# Designing a minibinder against a clostridial PTS subunit

Our target was PTS sugar transporter subunit IIB, from Clostridia.

Target sequence: MKIITVCGMGLGTSLMMKMNIESVLKKLGKSAQIDNVDLGSIKGVDADLIIASKEMETRLNSLKCPKIFINNLIDQSELEQKLRDFFKN

Starting binder sequence: SPSEEEREEMLFGIFTTIAKELRDMGYSEEEIQKIIKRYYKIAIKLMGEEPYSEEELDRMADRMARRVMRALQ

Predicted starting complex, target first:
Amino acid sequence: MKIITVCGMGLGTSLMMKMNIESVLKKLGKSAQIDNVDLGSIKGVDADLIIASKEMETRLNSLKCPKIFINNLIDQSELEQKLRDFFKN
Amino acid sequence: SPSEEEREEMLFGIFTTIAKELRDMGYSEEEIQKIIKRYYKIAIKLMGEEPYSEEELDRMADRMARRVMRALQ
């Protein structure tokens, strides 16, 4: 399974987002390849899920890939709930 | 696999970068310390097979957070 992250924040906070996703996936018994991609490269991306900060929504909503938008990238509880919902389907 | 010393130096660099970015975003020193402690524990658990008690991990996280905050001074 391949997850792409898109955020408009710095390298450190992008790594925090990746750590959050990895931690939640471990709790759920799932694994995925997680790569960060900038907005300039997003049109060519082939992924099973895109996870991005909420402010990216209008820039990404033309993409057909499933998407999760996070209001607070530091808050694991929002991410965990949305990932649980994603894996139910 | 890296030694504990190599791991701690790598994490120090990462968390100093994170702390600088959080400061630029307007987080207080107290908030940054709490975030560093939390994410340090996450990082240790994700990297591995270190069988630390919760008390040991808490002390390690406190030490890292204090070290990072001193580097920002």
């Amino acid at each position: 399974m391949k997850i792409i992250t898109v955020c408009g924040m710095g390298l450190g906070t992008s790594l925090m987002m990746k750590m959050n996703i990895e931690s939640v996936l471990k709790k759920l018994g799932k694994s995925a390849q997680i790569d960060n991609v900038d907005l300039g490269s997003i049109k060519g991306v082939d992924a099973d899920l895109i996870i991005a900060s909420k402010e990216m929504e209008t820039r990404l909503n033309s993409l057909k890939c499933p998407k999760i938008f996070i209001n607070n990238l530091i808050d694991q509880s929002e991410l965990e709930q949305k990932l649980r919902d994603f894996f139910k389907n | 696999s890296p030694s504990e010393e190599e791991r701690e130096e790598m994490l120090f660099g990462i968390f100093t970068t994170i702390a600088k970015e959080l400061r630029d975003m307007g987080y207080s020193e107290e908030e940054i310390q709490k975030i560093i402690k939390r994410y340090y524990k996450i990082a240790i658990k994700l990297m591995g097979e270190e069988p630390y008690s919760e008390e040991e991990l808490d002390r390690m996280a406190d030490r890292m957070a204090r070290r990072v905050m001193r580097a920002l001074q």

Every structure and binding outcome here was predicted by computation, and none was measured.

## 1. Positions 38 and 46

Our model estimated that two binder replacements, Arg38 to Trp and Leu46 to Phe, sharply diminished binding. In the starting design, our current lead, both sat in helix 2: Arg38 hydrogen-bonded to the target's Ile74 backbone, and Leu46 rested against its Met19 and Glu22. The aromatic pair could not be placed reliably, so we could blame neither alone.

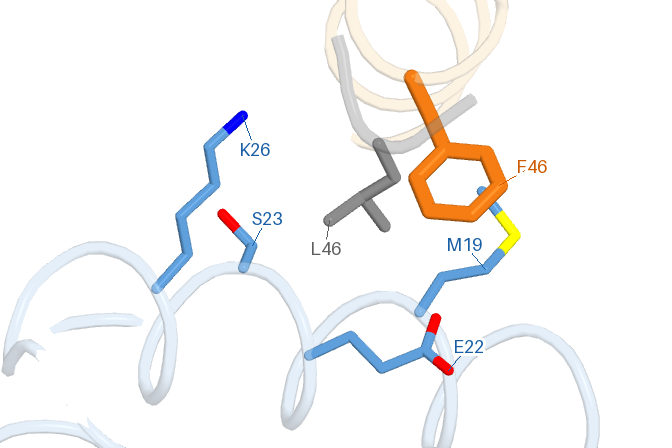
Leu46 to Phe near target Met19, Glu22, Ser23 and Lys26, with the old side chain gray, the new one orange and the target's residues blue. Dashes in these pictures mark polar contacts in a single prediction; the discussion ignores those that don't recur across predictions.

## 2. Positions 25 and 39

The predicted effect of Met25 to Tyr with Tyr39 to Arg was severely detrimental. Met25, in helix 1, had touched target Met9. Tyr39, in helix 2, had covered target Met16 and hydrogen-bonded to Asn20 and the Ile74 backbone. No dependable complex emerged; perhaps a charge suited that partly greasy surface poorly.

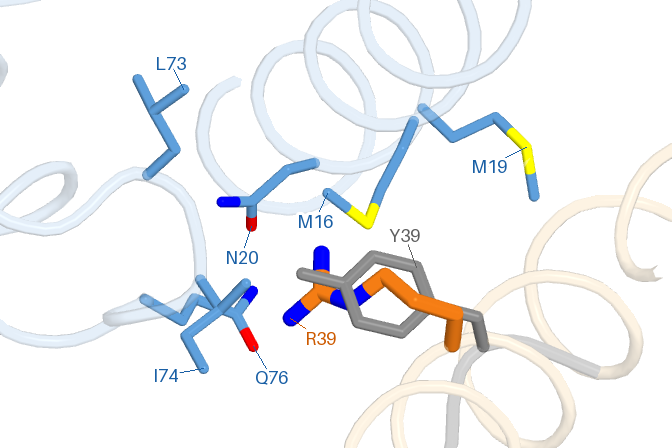
Tyr39 to Arg near target Met16, Met19, Asn20 and Ile74.

## 3. Positions 21 and 46

Relative to the current lead, Glu21 to Ser with Leu46 to Met weakened the modelled association. From helix 1, Glu21 had hydrogen-bonded to target Thr13 and the backbone of Leu11, Gly12 and Thr13. A carboxylate suits the backbone NH groups at a helix's start, and the shorter serine held only Gly12. Met46, meanwhile, traded target Met19 for Ser23.

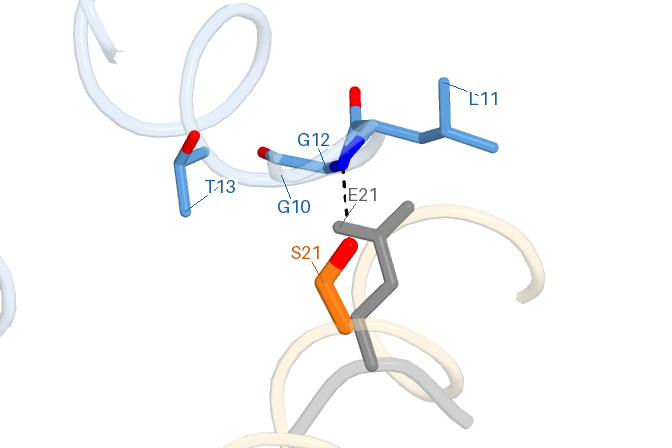
Glu21 to Ser beside target Gly10, Leu11, Gly12 and Thr13.

## 4. Positions 35 and 45

The design carrying Ile35 to Thr and Lys45 to Asp, both in helix 2, was classed as affinity-enhancing in the prediction and became the current lead. Thr35 still touched target Ile74. Asp45 kept the backbone hydrogen bond to target Lys26 and added a salt bridge, plausibly helping by putting opposite charges where like ones had been. Binder Leu22, Met25 and Tyr27 also gained contacts with target Ile74, Leu73 and Asn72, respectively.

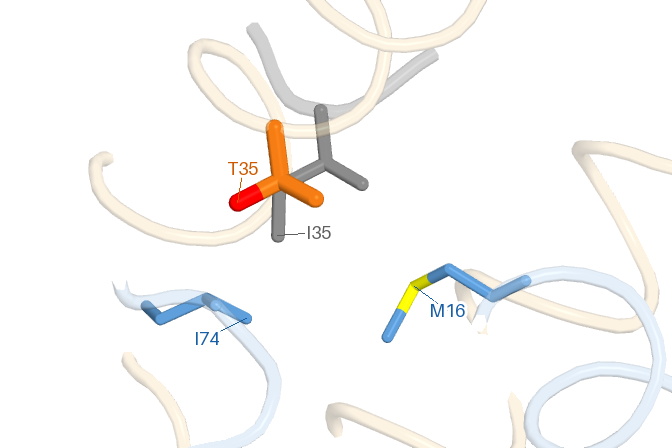
Ile35 to Thr near target Met16 and Ile74.

## 5. Positions 21, 39 and 46

With Glu21 to Leu, Tyr39 to Asp and Leu46 to Asp included, the binder was expected to fall far short of the current lead. Its position on the target was uncertain. Leucine could not make Glu21's hydrogen bonds, and the aspartates put charge where side chains had covered target Met19, so there were several possible causes.

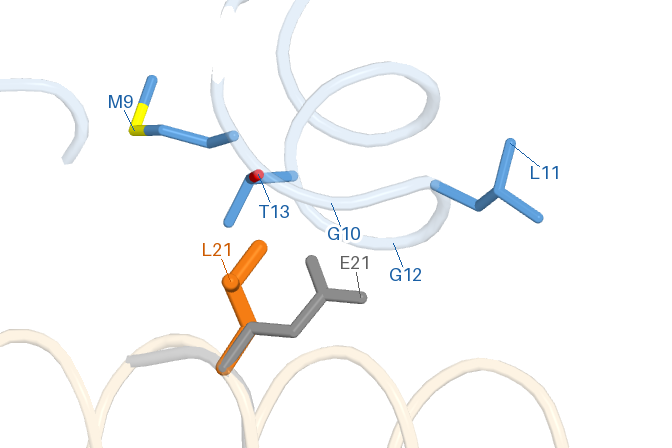
Glu21 to Leu, laid onto the earlier design's pose, near target Met9 through Thr13.

## 6. Positions 45 and 46

When Asp45 to Val and Leu46 to Arg were introduced into the current lead, predicted binding weakened greatly. Val45 lost hold of target Lys26. Arg46 formed a salt bridge with target Glu22 but gave up leucine's contact with Met19. Apparently, a new ion pair could not pay for those losses.

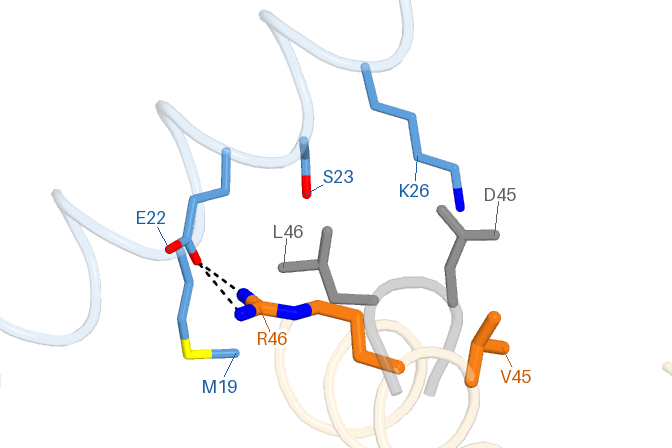
Leu46 to Arg and Asp45 to Val near target Met19, Glu22, Ser23 and Lys26.

## 7. Positions 21 and 43

We estimated that Glu21 to Thr with Ala43 to Ile cut binding steeply. In helix 2, Ile43 settled against target Met19, which alanine had only grazed. But Thr21 merely touched target Gly12, with none of glutamate's hydrogen bonds, and their loss probably outweighed the extra packing.

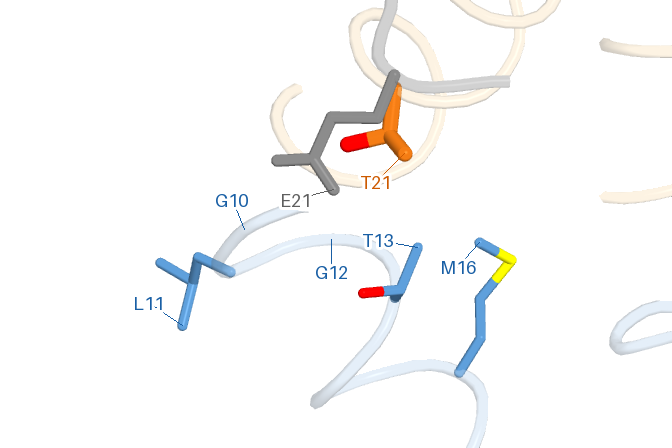
Glu21 to Thr near target Gly10 through Thr13 and Met16.

## 8. Positions 14 and 42

The computed effect of Ile14 to Asn with Ile42 to Ala was strongly unfavorable. Ile14, in helix 1, had met target Leu15, and Ile42, in helix 2, had met Met19. With one made polar and the other shortened, no convincing complex appeared, perhaps for want of hydrophobic contact.

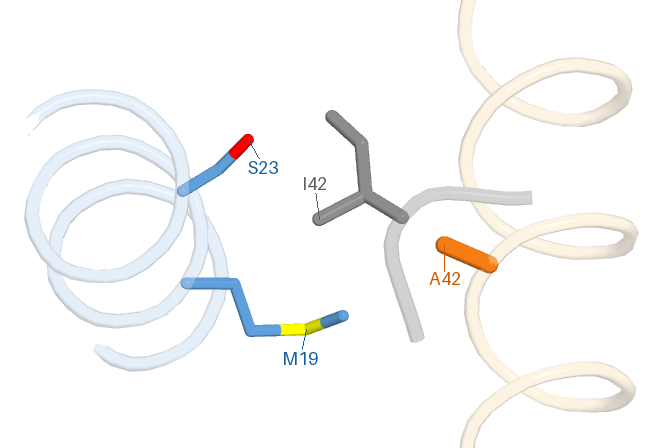
Ile42 to Ala near target Met19 and Ser23.

## 9. Positions 21, 25 and 31

Against the current lead, Glu21 to Lys, Met25 to Ile and Glu31 to Ser greatly weakened the predicted association. Met25 had touched target Met9 and Leu73, and Glu31, in helix 2, had touched Ile74. We had no trustworthy geometry to inspect, but lysine's positive charge seemed a poor substitute for the carboxylate at position 21.

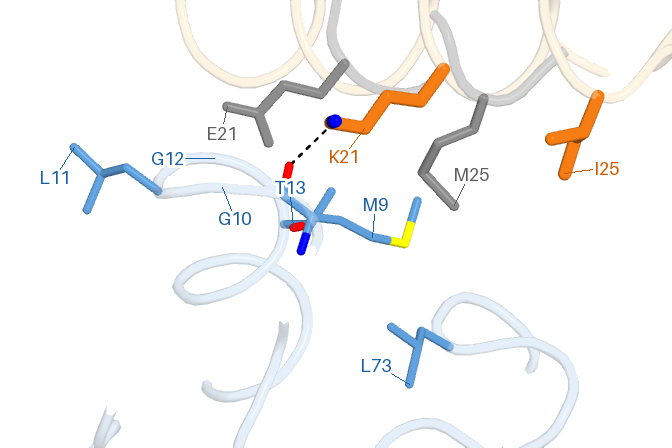
Glu21 to Lys and Met25 to Ile near target Met9 through Thr13 and Leu73.

## 10. Positions 22 and 31

Leu22 to His with Glu31 to Lys was predicted to be strongly affinity-reducing. Both original residues had leaned on target Ile74. His22, in helix 1, met target Met16 instead, and Lys31 found no lasting partner. Binder Met25, Tyr27 and Thr35 also lost contacts along target Asn72 to Ile74, suggesting that this whole edge had loosened.

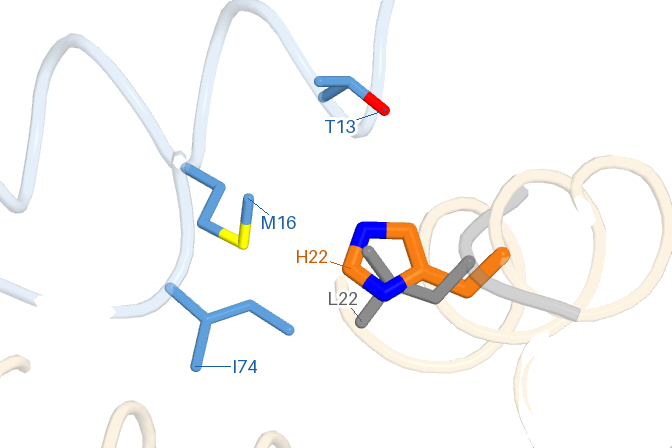
Leu22 to His near target Thr13, Met16 and Ile74.

## 11. Positions 21, 35 and 39

Carrying Glu21 to Met, Thr35 to Met and Tyr39 to Asn, the binder was expected to trail the current lead badly. The model could not settle on a complex. Methionine lacked Glu21's carboxylate, position 35 grew larger beside target Ile74, and asparagine offered less surface to the target's methionines; any could have contributed.

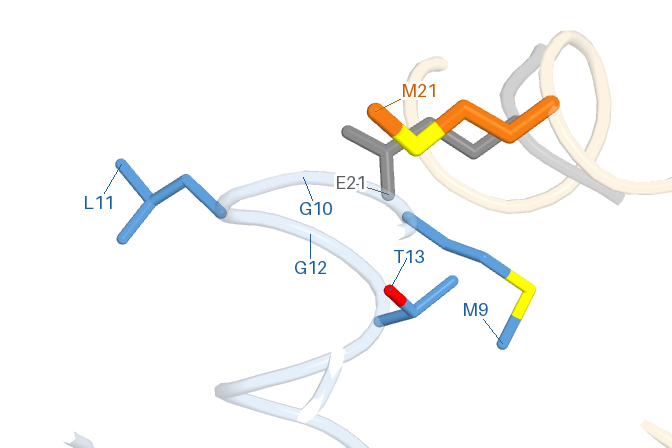
Glu21 to Met near target Met9 through Thr13.

## 12. Positions 22 and 38

When Leu22 to Asp and Arg38 to Leu went in, modelled binding dropped sharply, and the arrangement was unresolved. The chemistry looked backwards: a charge replaced the leucine against target Ile74's hydrophobic side chain, while a hydrocarbon replaced the hydrogen-bond donor to its backbone.

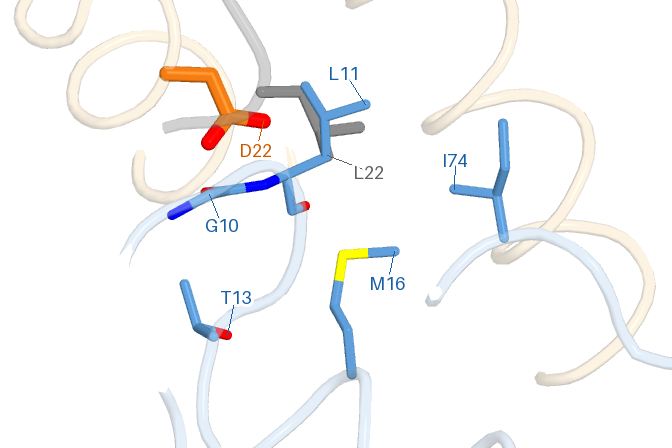
Leu22 to Asp near target Thr13, Met16 and Ile74.

## 13. Positions 18 and 22

Our model estimated that Ile18 to His with Leu22 to Phe greatly diminished binding. Ile18, in helix 1, had fitted against target Gly12 and Met16, and Leu22 against Ile74. Rigid rings may have fitted these spaces poorly, although without a reliable structure that remained a guess.

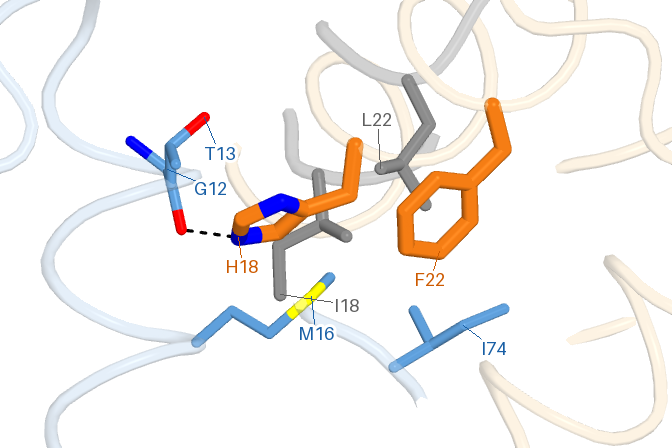
Ile18 to His and Leu22 to Phe near target Gly12, Thr13, Met16 and Ile74.

## 14. Positions 18 and 50

The predicted effect of Ile18 to Pro with Glu50 to Asp was very damaging. Pro18 still touched target Gly12 and Met16 and added Thr13, but proline tends to distort helices, and binder Ile14 lost target Leu15. In a binder loop, the shorter Asp50 dropped Glu50's salt bridge to target Lys26.

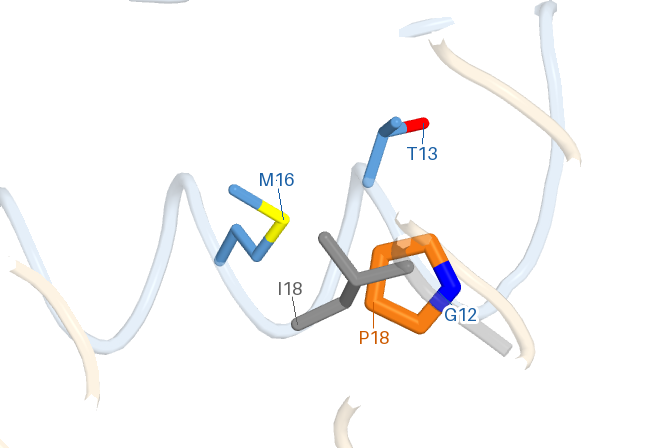
Ile18 to Pro beside target Gly12, Thr13 and Met16.

## 15. Positions 31 and 46

Relative to the current lead, Glu31 to Tyr with Leu46 to Ala left the computed association far weaker. No credible placement was found. Alanine presumably fell short of target Met19 and Glu22, while tyrosine might have crowded Ile74.

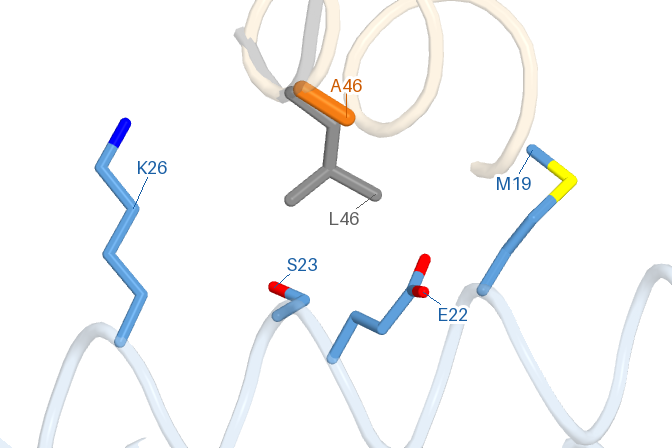
Leu46 to Ala near target Met19, Glu22, Ser23 and Lys26.

## 16. Positions 38, 43 and 45

The combination of Arg38 to Lys, Ala43 to Glu and Asp45 to Glu was predicted to be heavily affinity-reducing. Lys38 kept the bond to the target's Ile74 backbone but lost Gln76, and Glu43 scarcely reached Met19. Notice that Glu45 kept its charge yet only brushed target Lys26, so side-chain length seemed to matter too.

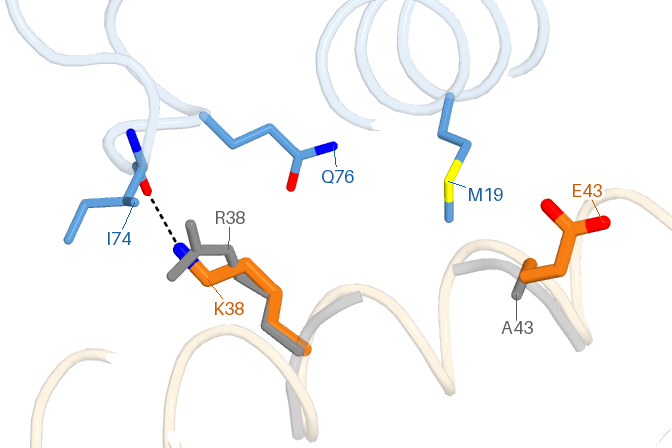
Arg38 to Lys and Ala43 to Glu near target Met19, Ile74 and Gln76.

## 17. Positions 5, 29 and 39

With Glu5 to Lys, Glu29 to Asp and Tyr39 to Leu included, the binder was expected to outbind the current lead, and it took over that role. Positions 5 and 29, in helices 1 and 2, made no persistent target contact, so Leu39 was the likeliest contributor, though not tested alone. It kept hydrophobic contact with target Met16 and Met19 while releasing Asn20, which binder Arg38 now hydrogen-bonded. Binder Ile42 gained target Ser23, though Leu46 lost Met19 and Glu21 its bond to Leu11.

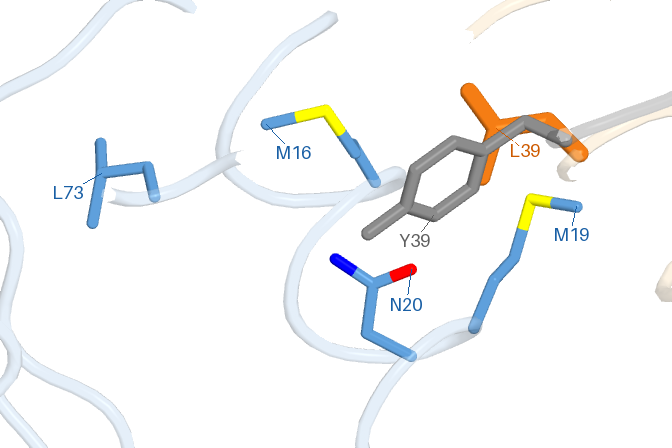
Tyr39 to Leu near target Met16, Met19, Asn20 and Leu73.

## 18. Positions 39 and 45

When Leu39 to Tyr and Asp45 to Gln were introduced into the current lead, predicted binding weakened greatly. Tyr39 reclaimed target Asn20, and binder Arg38 lost its hydrogen bonds to Asn20 and Gln76, suggesting competition between these neighbors. The neutral Gln45 hardly met target Lys26, and the missing salt bridge probably added to the cost.

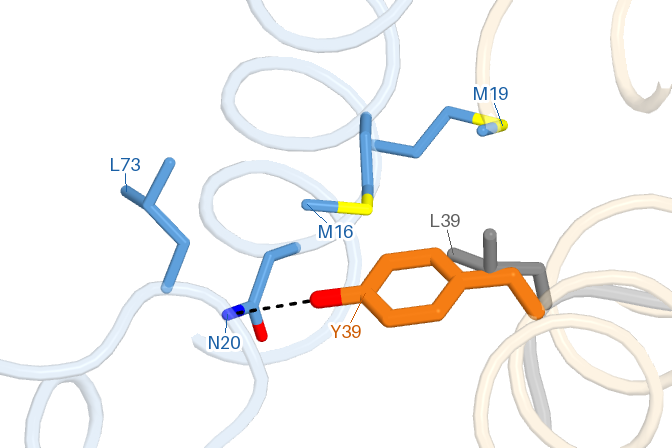
Leu39 to Tyr near target Met16, Met19, Asn20 and Leu73.

## 19. Positions 14 and 39

We estimated that Ile14 to Leu with Leu39 to Asp diminished binding. Leu14 preserved the contact with target Leu15. Asp39 still touched target Met19 but lost Met16, and binder Arg38 lost its hydrogen bond to Gln76. A short, charged side chain probably covered the methionines less well.

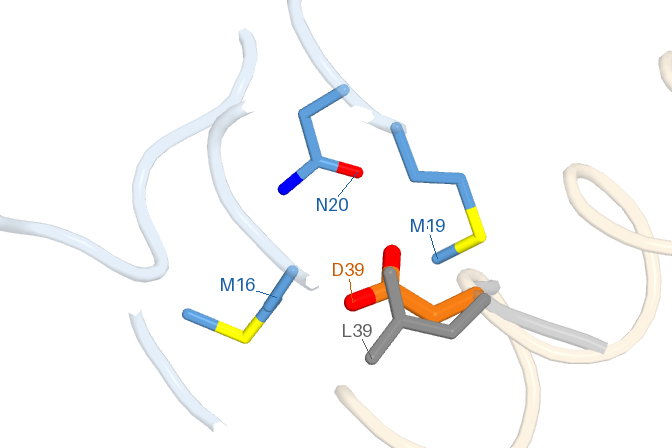
Leu39 to Asp near target Met16, Met19 and Asn20.

## What the target wants

The best was design 17, which carried Glu5 to Lys, Glu29 to Asp, Ile35 to Thr, Tyr39 to Leu and Lys45 to Asp. Its interface was confidently modelled, and its predicted binding far exceeded the starting design's.

Final binder sequence: SPSEKEREEMLFGIFTTIAKELRDMGYSDEEIQKTIKRLYKIAIDLMGEEPYSEEELDRMADRMARRVMRALQ

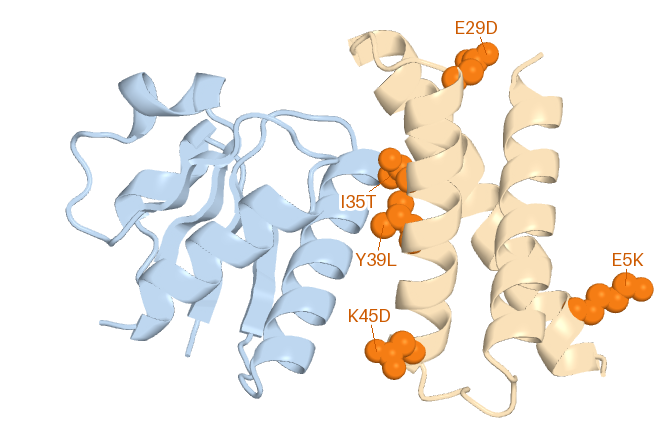
The whole final complex, with the target pale blue, the binder pale orange and side chains that differ from the start as orange spheres.

Because replacements always came in groups, our lessons about single positions were inferences. The predictions favored a hydrophobic center, with binder Ile14, Ile18, Leu22, Leu39 and Ile42 covering target Leu15, Met16, Met19 and Ile74. Binder Met25, Tyr27, Glu31 and Thr35 lined the target's Asn72 to Ile74 loop, and Leu46 rested on its Glu22.

Around that center, they favored specific polar partners: binder Glu21 for target Gly12 and Thr13, Arg38 for Asn20, Gln76 and the Ile74 backbone, and Asp45 for Lys26. They disfavored designs that gave up those partners, replaced Leu46, put charges or rings at position 22, placed histidine or proline at 18, or made 39 charged or small and polar.